# Designing a nanobody against an Ignavibacteriota thioesterase

The target was a thioesterase from Ignavibacteriota, with this sequence: MINKEEKLITYSESIIVNTYDIDAAGHVNNIVNIRWIENLRNGIFDSIYPVQKMLENKLYPVVVSTEAKYKKQIKLNDKPVGIIELSGFHHGIYTFNITVKVENHIVFTAVQKCVVINLTENKMIAKYIKDYIY

The starting nanobody, numbered sequentially along its chain, was: QVQLVESGGGLVQAGGSLRLSCAASGSTFGINLMGWYRQAPGKERELVAAISRSGGFIYYADSVKGRFTISRDNAKNTVYLQMNSLKPEDTAVYYCAAVDTSTAQEYWGQGTQVTVSS

Structure prediction before any mutation:
């Protein structure tokens, strides 16, 4: 039996394409999307447990895997919107689904897995972050 | 691989100031959190200060708040620790550390001695 769905946690933001994001071919360099994911991840953590508060407790989120799909090239004048969703949590691993759209067309998707580490002990935190800090 | 090189340590009288620098080189794309740990003789290593790549997330240990300032120059891949109003209790080896948040790999410098005489 499939359990009841957890409350959906999402975050979205408009993305600014900068001139330094553009490669010699006139398109956004694929590596730039990884930086956009970082910004989205920091934003969604405001709804989970803010990164600044994690850091005050000597905790910090790190990526353990990213699976990215580059669907369409992104150009300087595009106005991308990034969307990130917490799709799961299991044994300390947060799974995020990321979508970037331009004019409502999907141009990039990713699945990223993250853990929270203890900066003093160099250890992953296995509990959901809210349960660990209380 | 990432290499971290500290500089700026030394001997200073209580109440004085020092500025530590840590330059990162090599494959630095994934480096995000950088900071400083310290270890005094007979004590456990402690996190002193840390700063995210964007500069938007900053940590200070309670013992150094108001006296130490961490900053970062991403164009130079360098983090700085400005240490003011130094106390004998600040005497330690200071280690630069960096976390590649895309692989969870940590990197450490070899350490620089800070000695504060009374």

Every effect reported here rests on a computed assessment of a predicted structure, and nothing was measured.

## Round 1: N32F, L33M and V99F

In the nanobody's CDR1, N32 hydrogen-bonded to target E38 and Y60, while L33 rested against target L55, Y60 and L119. V99 in CDR3 grazed target V62. With N32F, L33M and V99F, predicted binding was far weaker than for the starting design, which remained the reference.

No reliable binding pose emerged. Phenylalanine cannot make asparagine's side-chain hydrogen bonds, but any of the three mutations could have been responsible.

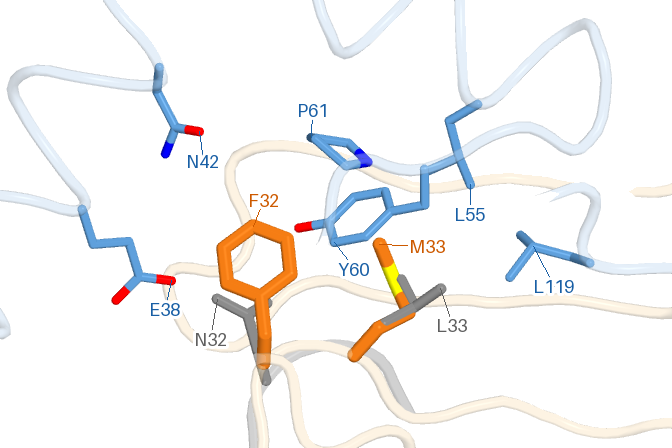
L33M and N32F are overlaid on the earlier pose near target E38, L55, Y60 and L119, with old side chains gray, new ones orange and target residues blue. Here and below, any dashes link polar atoms that lie close in one sampled model; the text follows the consensus of the predictions, so the two can differ.

## Round 2: F57Y and Y59T

F57Y and Y59T changed two aromatic residues in CDR2. F57 lay against target N42, V51 and Q52, and Y59 against target L55, E56 and K58. The pair brought a large predicted loss and was discarded.

The model could not place this variant with confidence. Threonine may have been too short to cover the tyrosine's patch, though the added hydroxyl at 57 could also have mattered.

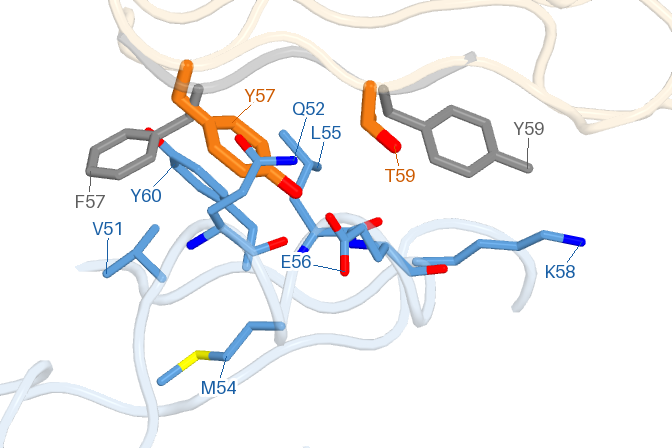
F57Y and Y59T are superimposed on the earlier pose beside target V51, Q52, L55, E56 and K58.

## Round 3: R53L

R53 in CDR2 formed a salt bridge with target E38 and leaned on target R35, despite their shared positive charge. R53L alone was predicted to diminish binding sharply, so arginine stayed.

The variant had no dependable pose. Leucine lacks both charge and reach, which suggested that the bridge to target E38 was worth more than any repulsion from target R35 cost.

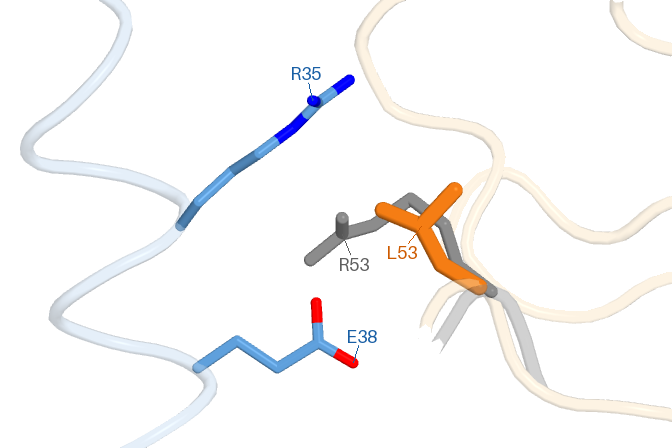
R53L is shown with target R35 and E38.

## Round 4: Y59H and S102D

Y59H put a smaller, more polar ring in place of the tyrosine covering target L55, E56 and K58. S102D added a charge in CDR3, where serine had brushed target V63. The modelled interface deteriorated badly, and neither mutation was kept.

With the pose uncertain, the cause was too. Reduced cover for target L55 and an acid beside a nonpolar valine were both plausible.

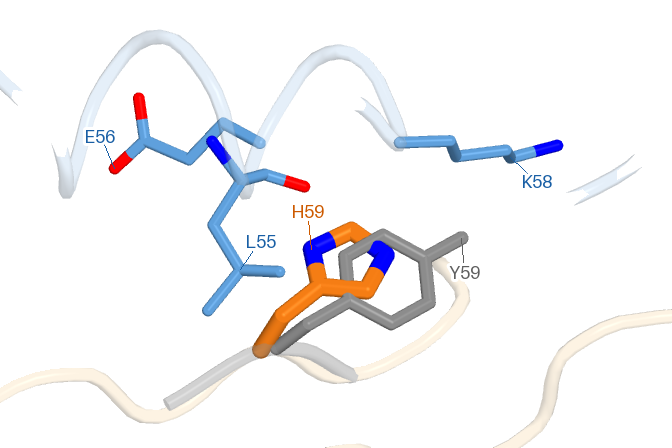
Y59H is laid over the earlier pose next to target L55, E56 and K58.

## Round 5: F29Y, F57W and Y59Q

F29 in CDR1 sat against helical target residues I31 and R35, and its backbone hydrogen-bonded to the latter. F29Y was combined with F57W and Y59Q, at the CDR2 positions facing target V51, Q52 and L55. The result was a much poorer predicted binder, and the reference stood.

No convincing complex formed. Three aromatic contacts had changed at once, so their effects could not be separated.

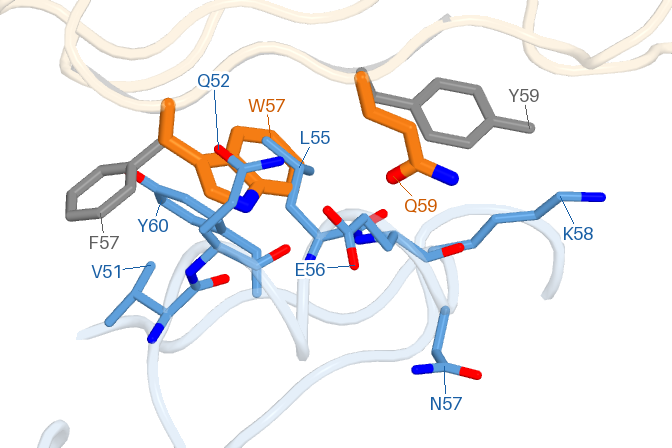
F57W and Y59Q appear on the earlier pose with target V51, Q52, L55, E56 and K58.

## Round 6: F29Y, L33G and R53K

F29Y again altered the ring beside target I31 and R35. L33G removed the side chain touching target L55, Y60 and L119, and R53K shortened the partner of target E38. Predicted binding fell steeply, and all three were dropped.

The model found no trustworthy pose. Glycine probably left a nonpolar gap, and whether lysine could substitute for arginine remained unresolved.

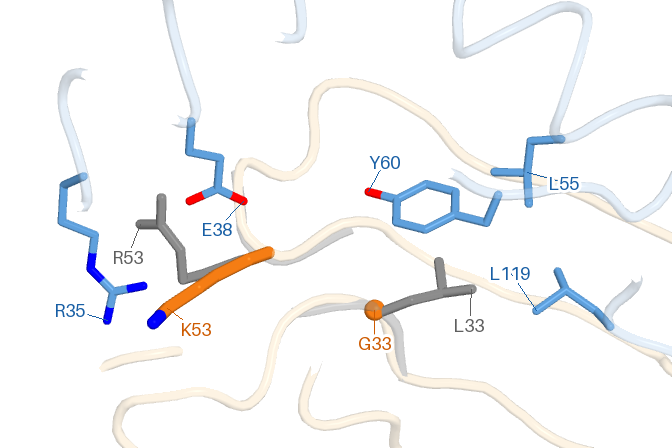
L33G and R53K are overlaid on the earlier pose among target R35, E38, L55, Y60 and L119.

## Round 7: N32D and S102V

N32D replaced the amide bonded to target E38 and Y60 with an acid of similar shape, and S102V replaced the serine skimming target V63. The modelled interface improved, and this variant became the reference.

D32 kept the hydrogen bond to target Y60 and also packed against it, but now sat near the like charge of target E38. V102 only brushed target I34 and V63. Closer contact with the tyrosine may have outweighed the repulsion, although neither mutation was tested alone.

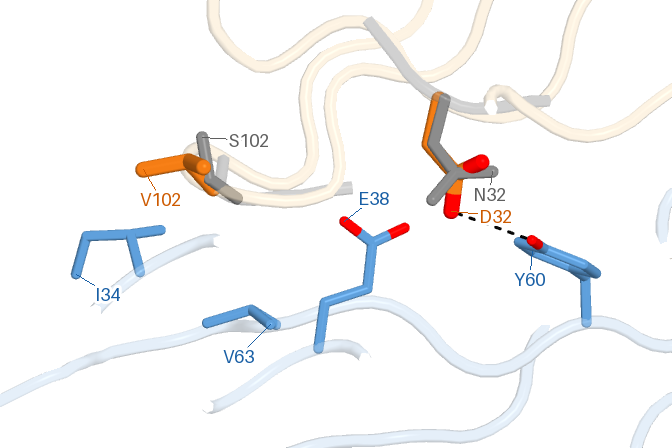
N32D and S102V are shown with target I34, E38, Y60 and V63.

## Round 8: F29W, I58M and T101I

In the reference, F29 touched target I31, I34 and R35, and the backbone of I58 in CDR2 bonded to target Q52. T101 in CDR3 lay against target Y60 and V62, with a backbone-to-backbone hydrogen bond to target V63. Together, F29W, I58M and T101I caused a large predicted loss and were rejected.

The nanobody shifted. W29 had no lasting contact, M58 merely grazed target Q52, I101 retained only target V62, and D32 left target Y60. New contacts with target E38, L55 and K58 evidently did not compensate.

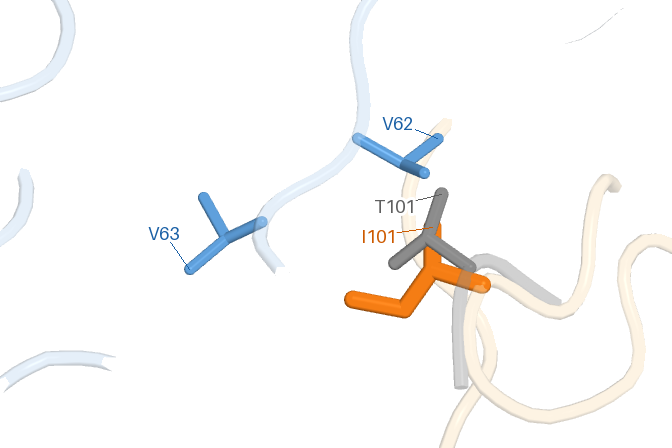
T101I is shown near target V62 and V63, with the old binder superimposed on the new pose.

## Round 9: F29S, R53S and G56H

F29S and R53S trimmed the side chains that met target I31, I34, R35 and E38. G56H enlarged a CDR2 residue that scarcely reached target Q52. This combination was a far poorer predicted binder, leaving the reference unchanged.

Its pose could not be established. Losing both the ring and the salt bridge probably removed much of the hold on that target helix.

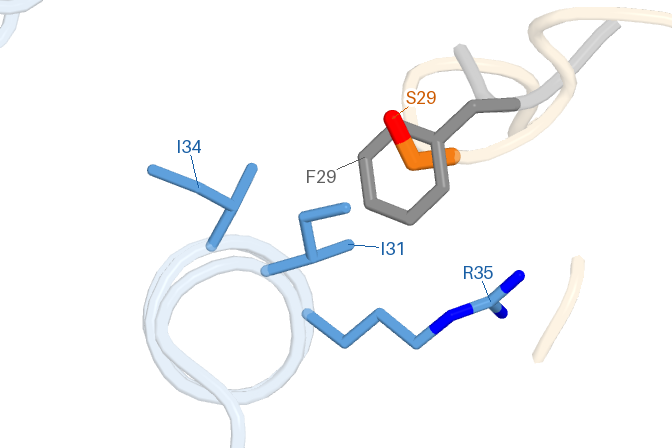
F29S is shown beside target I31, I34 and R35.

## Round 10: T101N

T101 rested on target strand residues Y60 and V62 and paired its backbone with that of target V63. The single mutation T101N was predicted to boost binding and was carried forward.

N101 hydrogen-bonded to the backbone of target P61 and V63 and packed against target V62 and V63. Nanobody V99 also settled against target V62. An amide can both donate and accept hydrogen bonds, which likely suited the exposed backbone of this strand.

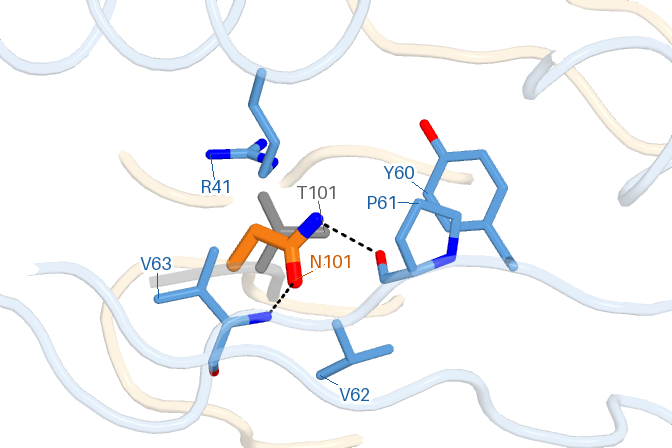
T101N is shown with target Y60, P61, V62 and V63.

## Round 11: F57E, V102G and E106M

F57E changed the ring lying on target N42, V51 and Q52. In CDR3, V102G and E106M replaced residues that only lightly touched target I34 and N122, respectively. Predicted binding was stronger, making this the new reference.

E57 still packed against target V51 and Q52, G102 made no persistent contact, and M106 lay against target N122. Nanobody S52 gained contact with target Y60, while N101 lost its bond to target P61 and its packing on target V62. No single mutation could be credited, but a ring at 57 was evidently dispensable in this setting.

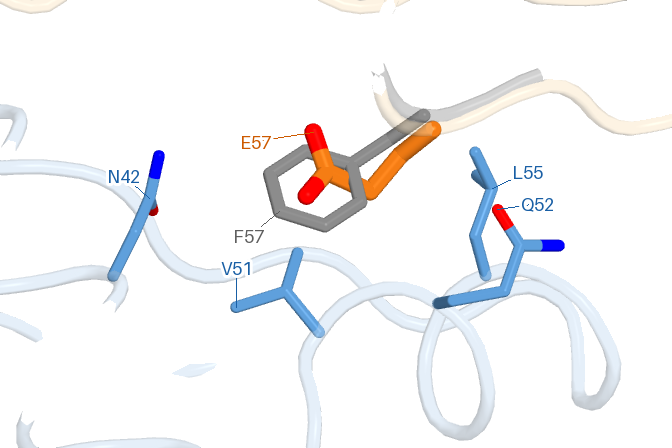
F57E is shown among target N42, V51, Q52 and L55.

## Round 12: F29Y

F29Y, now on its own, added a hydroxyl to the ring nestled against target I31, I34 and R35. The modelled interface deteriorated, and phenylalanine was retained.

Y29 barely reached target I34. R53 stopped packing on target R35, and N101 lost its bond to the backbone of target V63, which bonded to nanobody A104 instead. The site probably fitted phenylalanine closely, with little tolerance for extra length or polarity.

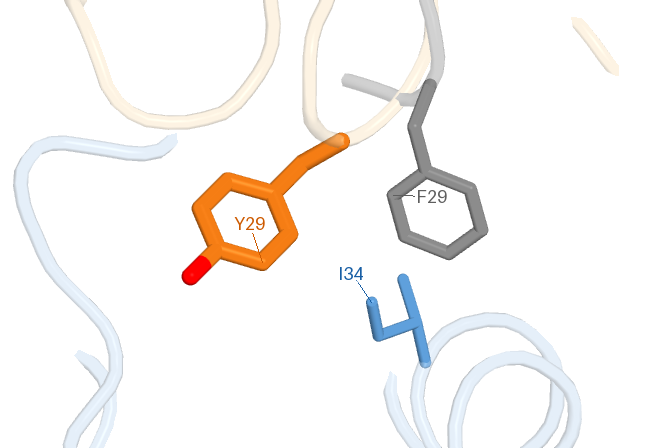
F29Y is shown near target I34, with the old binder laid over the new pose.

## Round 13: D32A, G56Y and M106F

D32A removed the acid bonded to target Y60. G56Y added a ring near target Q52, and M106F replaced the methionine resting on target N122. The outcome was a predicted loss, so the reference held.

A32 only grazed target Y60, and Y56 did no more with target Q52. F106 spread over target I117, L119 and N122, and nanobody framework residues Y37 and R45 bonded to target N122. These additions may have been worth less than the lost grip on target Y60.

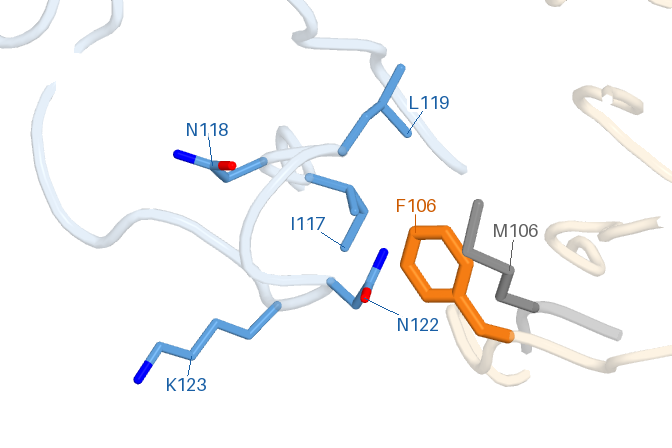
M106F is shown with target I117, L119 and N122.

## Round 14: F29Y, S52Q and G56D

F29Y, at the contact with target I31, I34 and R35, was joined by two CDR2 mutations. S52Q lengthened a residue touching target Y60, and G56D placed an acid near target Q52. Predicted binding was much weaker, and the set was discarded.

The new glutamine bonded to target N42 and Y60, D32 formed a salt bridge with target R41, and D56 made little contact. However, Y29 only skimmed target I31, and contacts with target R35, V51 and V63 were lost. F29Y probably contributed, given round 12.

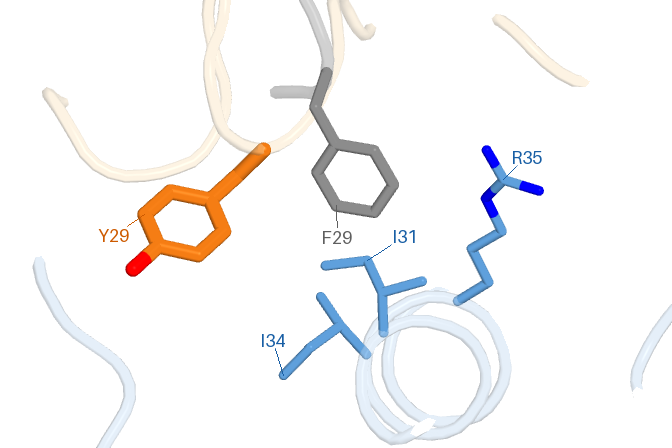
F29Y is shown beside target I31, I34 and R35.

## Round 15: M106R

M106R exchanged the methionine lying against target N122 for a long, charged side chain. Predicted binding was essentially unchanged, and the reference kept methionine.

R106 hydrogen-bonded to target N122 and to the backbone of target N118 and L119, and packed against the latter. The cost of stripping water from a charged group may have cancelled the benefit of these bonds.

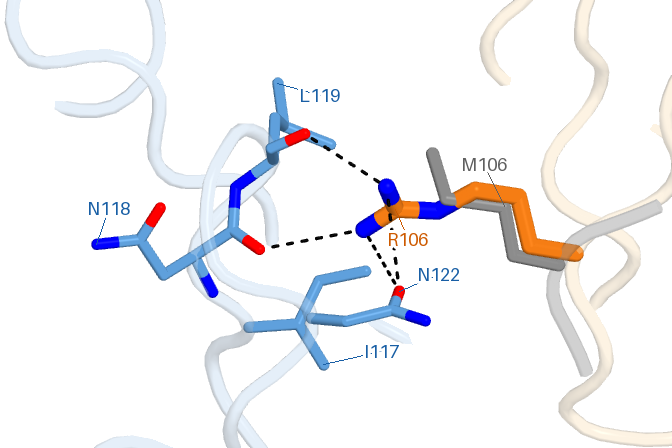
M106R is shown with target N118, L119 and N122.

## Round 16: F29I, L33F and N101Q

F29I removed the ring on target I31, I34 and R35, while L33F introduced one at the contact with target L55, Y60 and L119. N101Q lengthened the amide residue bonded to the backbone of target V63. The modelled interface deteriorated severely, and none was adopted.

I29 made no stable contact, F33 missed target L55, and Q101 touched target V63 without the hydrogen bond. Side-chain shape apparently mattered even when chemical character was preserved, though the individual effects were unknown.

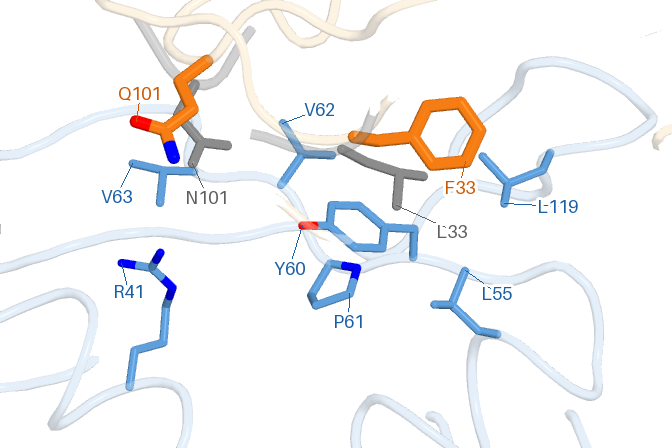
L33F and N101Q are shown with target L55, Y60, V63 and L119.

## Round 17: D32E, R53Q and Y59P

D32E extended the acid bonded to target Y60, R53Q neutralized the partner of target E38, and Y59P replaced the ring against target L55 and K58. A large predicted loss followed, and the reference stayed.

E32 preserved the contacts with target Y60, and P59 touched target L55 and E56 while bonding through its backbone to target K58. Q53, however, disengaged, and F29 lost target I31 and I34 and its bond to target R35. A weakened hold on that helix was a likely cause.

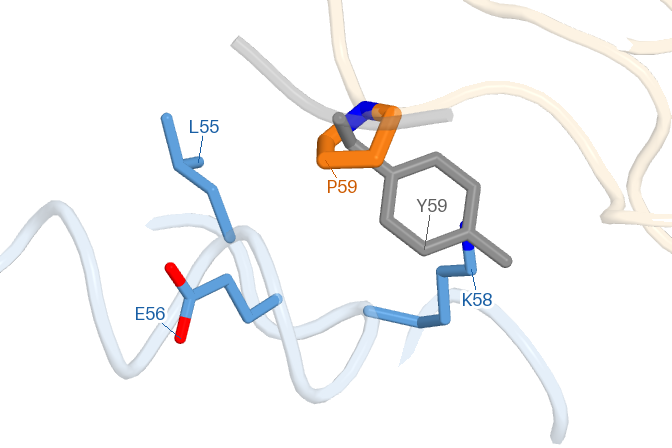
Y59P is shown next to target L55, E56 and K58.

## Round 18: R53V

R53V put a short, branched side chain in place of the arginine that packed on target R35 and paired with target E38. The variant was a poorer predicted binder and was not kept.

V53 had no sustained contact with the target. As with leucine in round 3, the missing reach and salt bridge offered the simplest explanation.

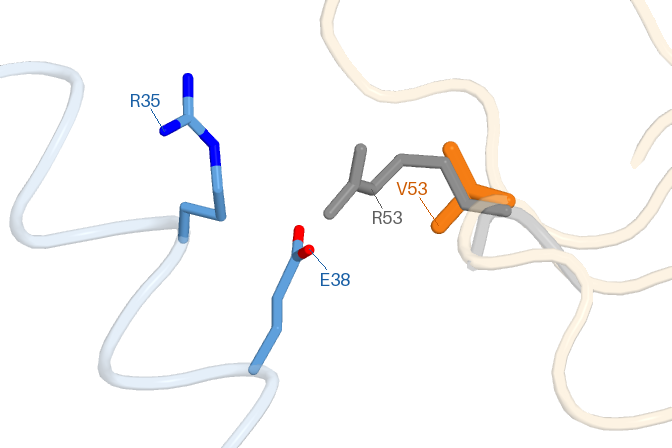
R53V is shown with target R35 and E38.

## What the predictions favored

The best design was the reference from round 11, which carried N32D, F57E, T101N, S102G and E106M. It had a confidently modelled interface and was a far better predicted binder than the starting nanobody.

Its sequence was: QVQLVESGGGLVQAGGSLRLSCAASGSTFGIDLMGWYRQAPGKERELVAAISRSGGEIYYADSVKGRFTISRDNAKNTVYLQMNSLKPEDTAVYYCAAVDNGTAQMYWGQGTQVTVSS

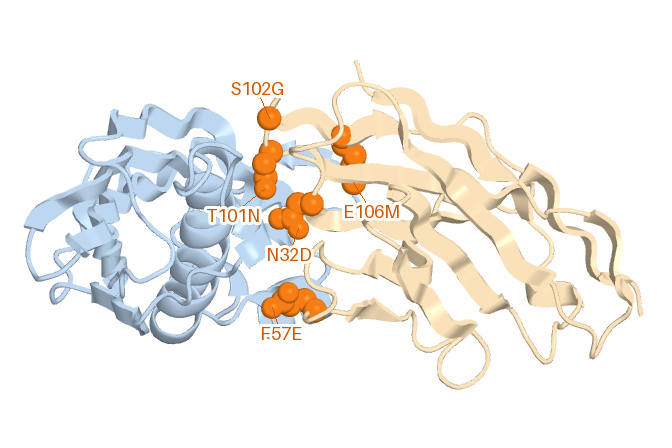
The whole final complex is shown with the target pale blue, the binder pale orange and side chains that differ from the start as orange spheres.

Single mutations gave the clearest guidance. The predictions favored phenylalanine at nanobody position 29 against target I31, I34 and R35, arginine at 53 to reach target E38, and asparagine at 101 to bond with the target backbone at V63.

Combined mutations gave more tentative support to a short hydrogen-bonding residue at nanobody position 32 for target Y60, leucine at 33 for target L55, Y60 and L119, and tyrosine at 59 for target L55 and K58. Nanobody framework residues Y37 and L47 also held target L119 but were never varied. There was more latitude at 57, which accepted glutamate, at 102, which accepted glycine, and at 106, where methionine and arginine fared alike.

The changes to avoid, by these predictions, were a hydroxyl on the ring at nanobody position 29, a nonpolar residue at 53, and combinations that gained new contacts while loosening the hold on target R35, E38, Y60 or V63.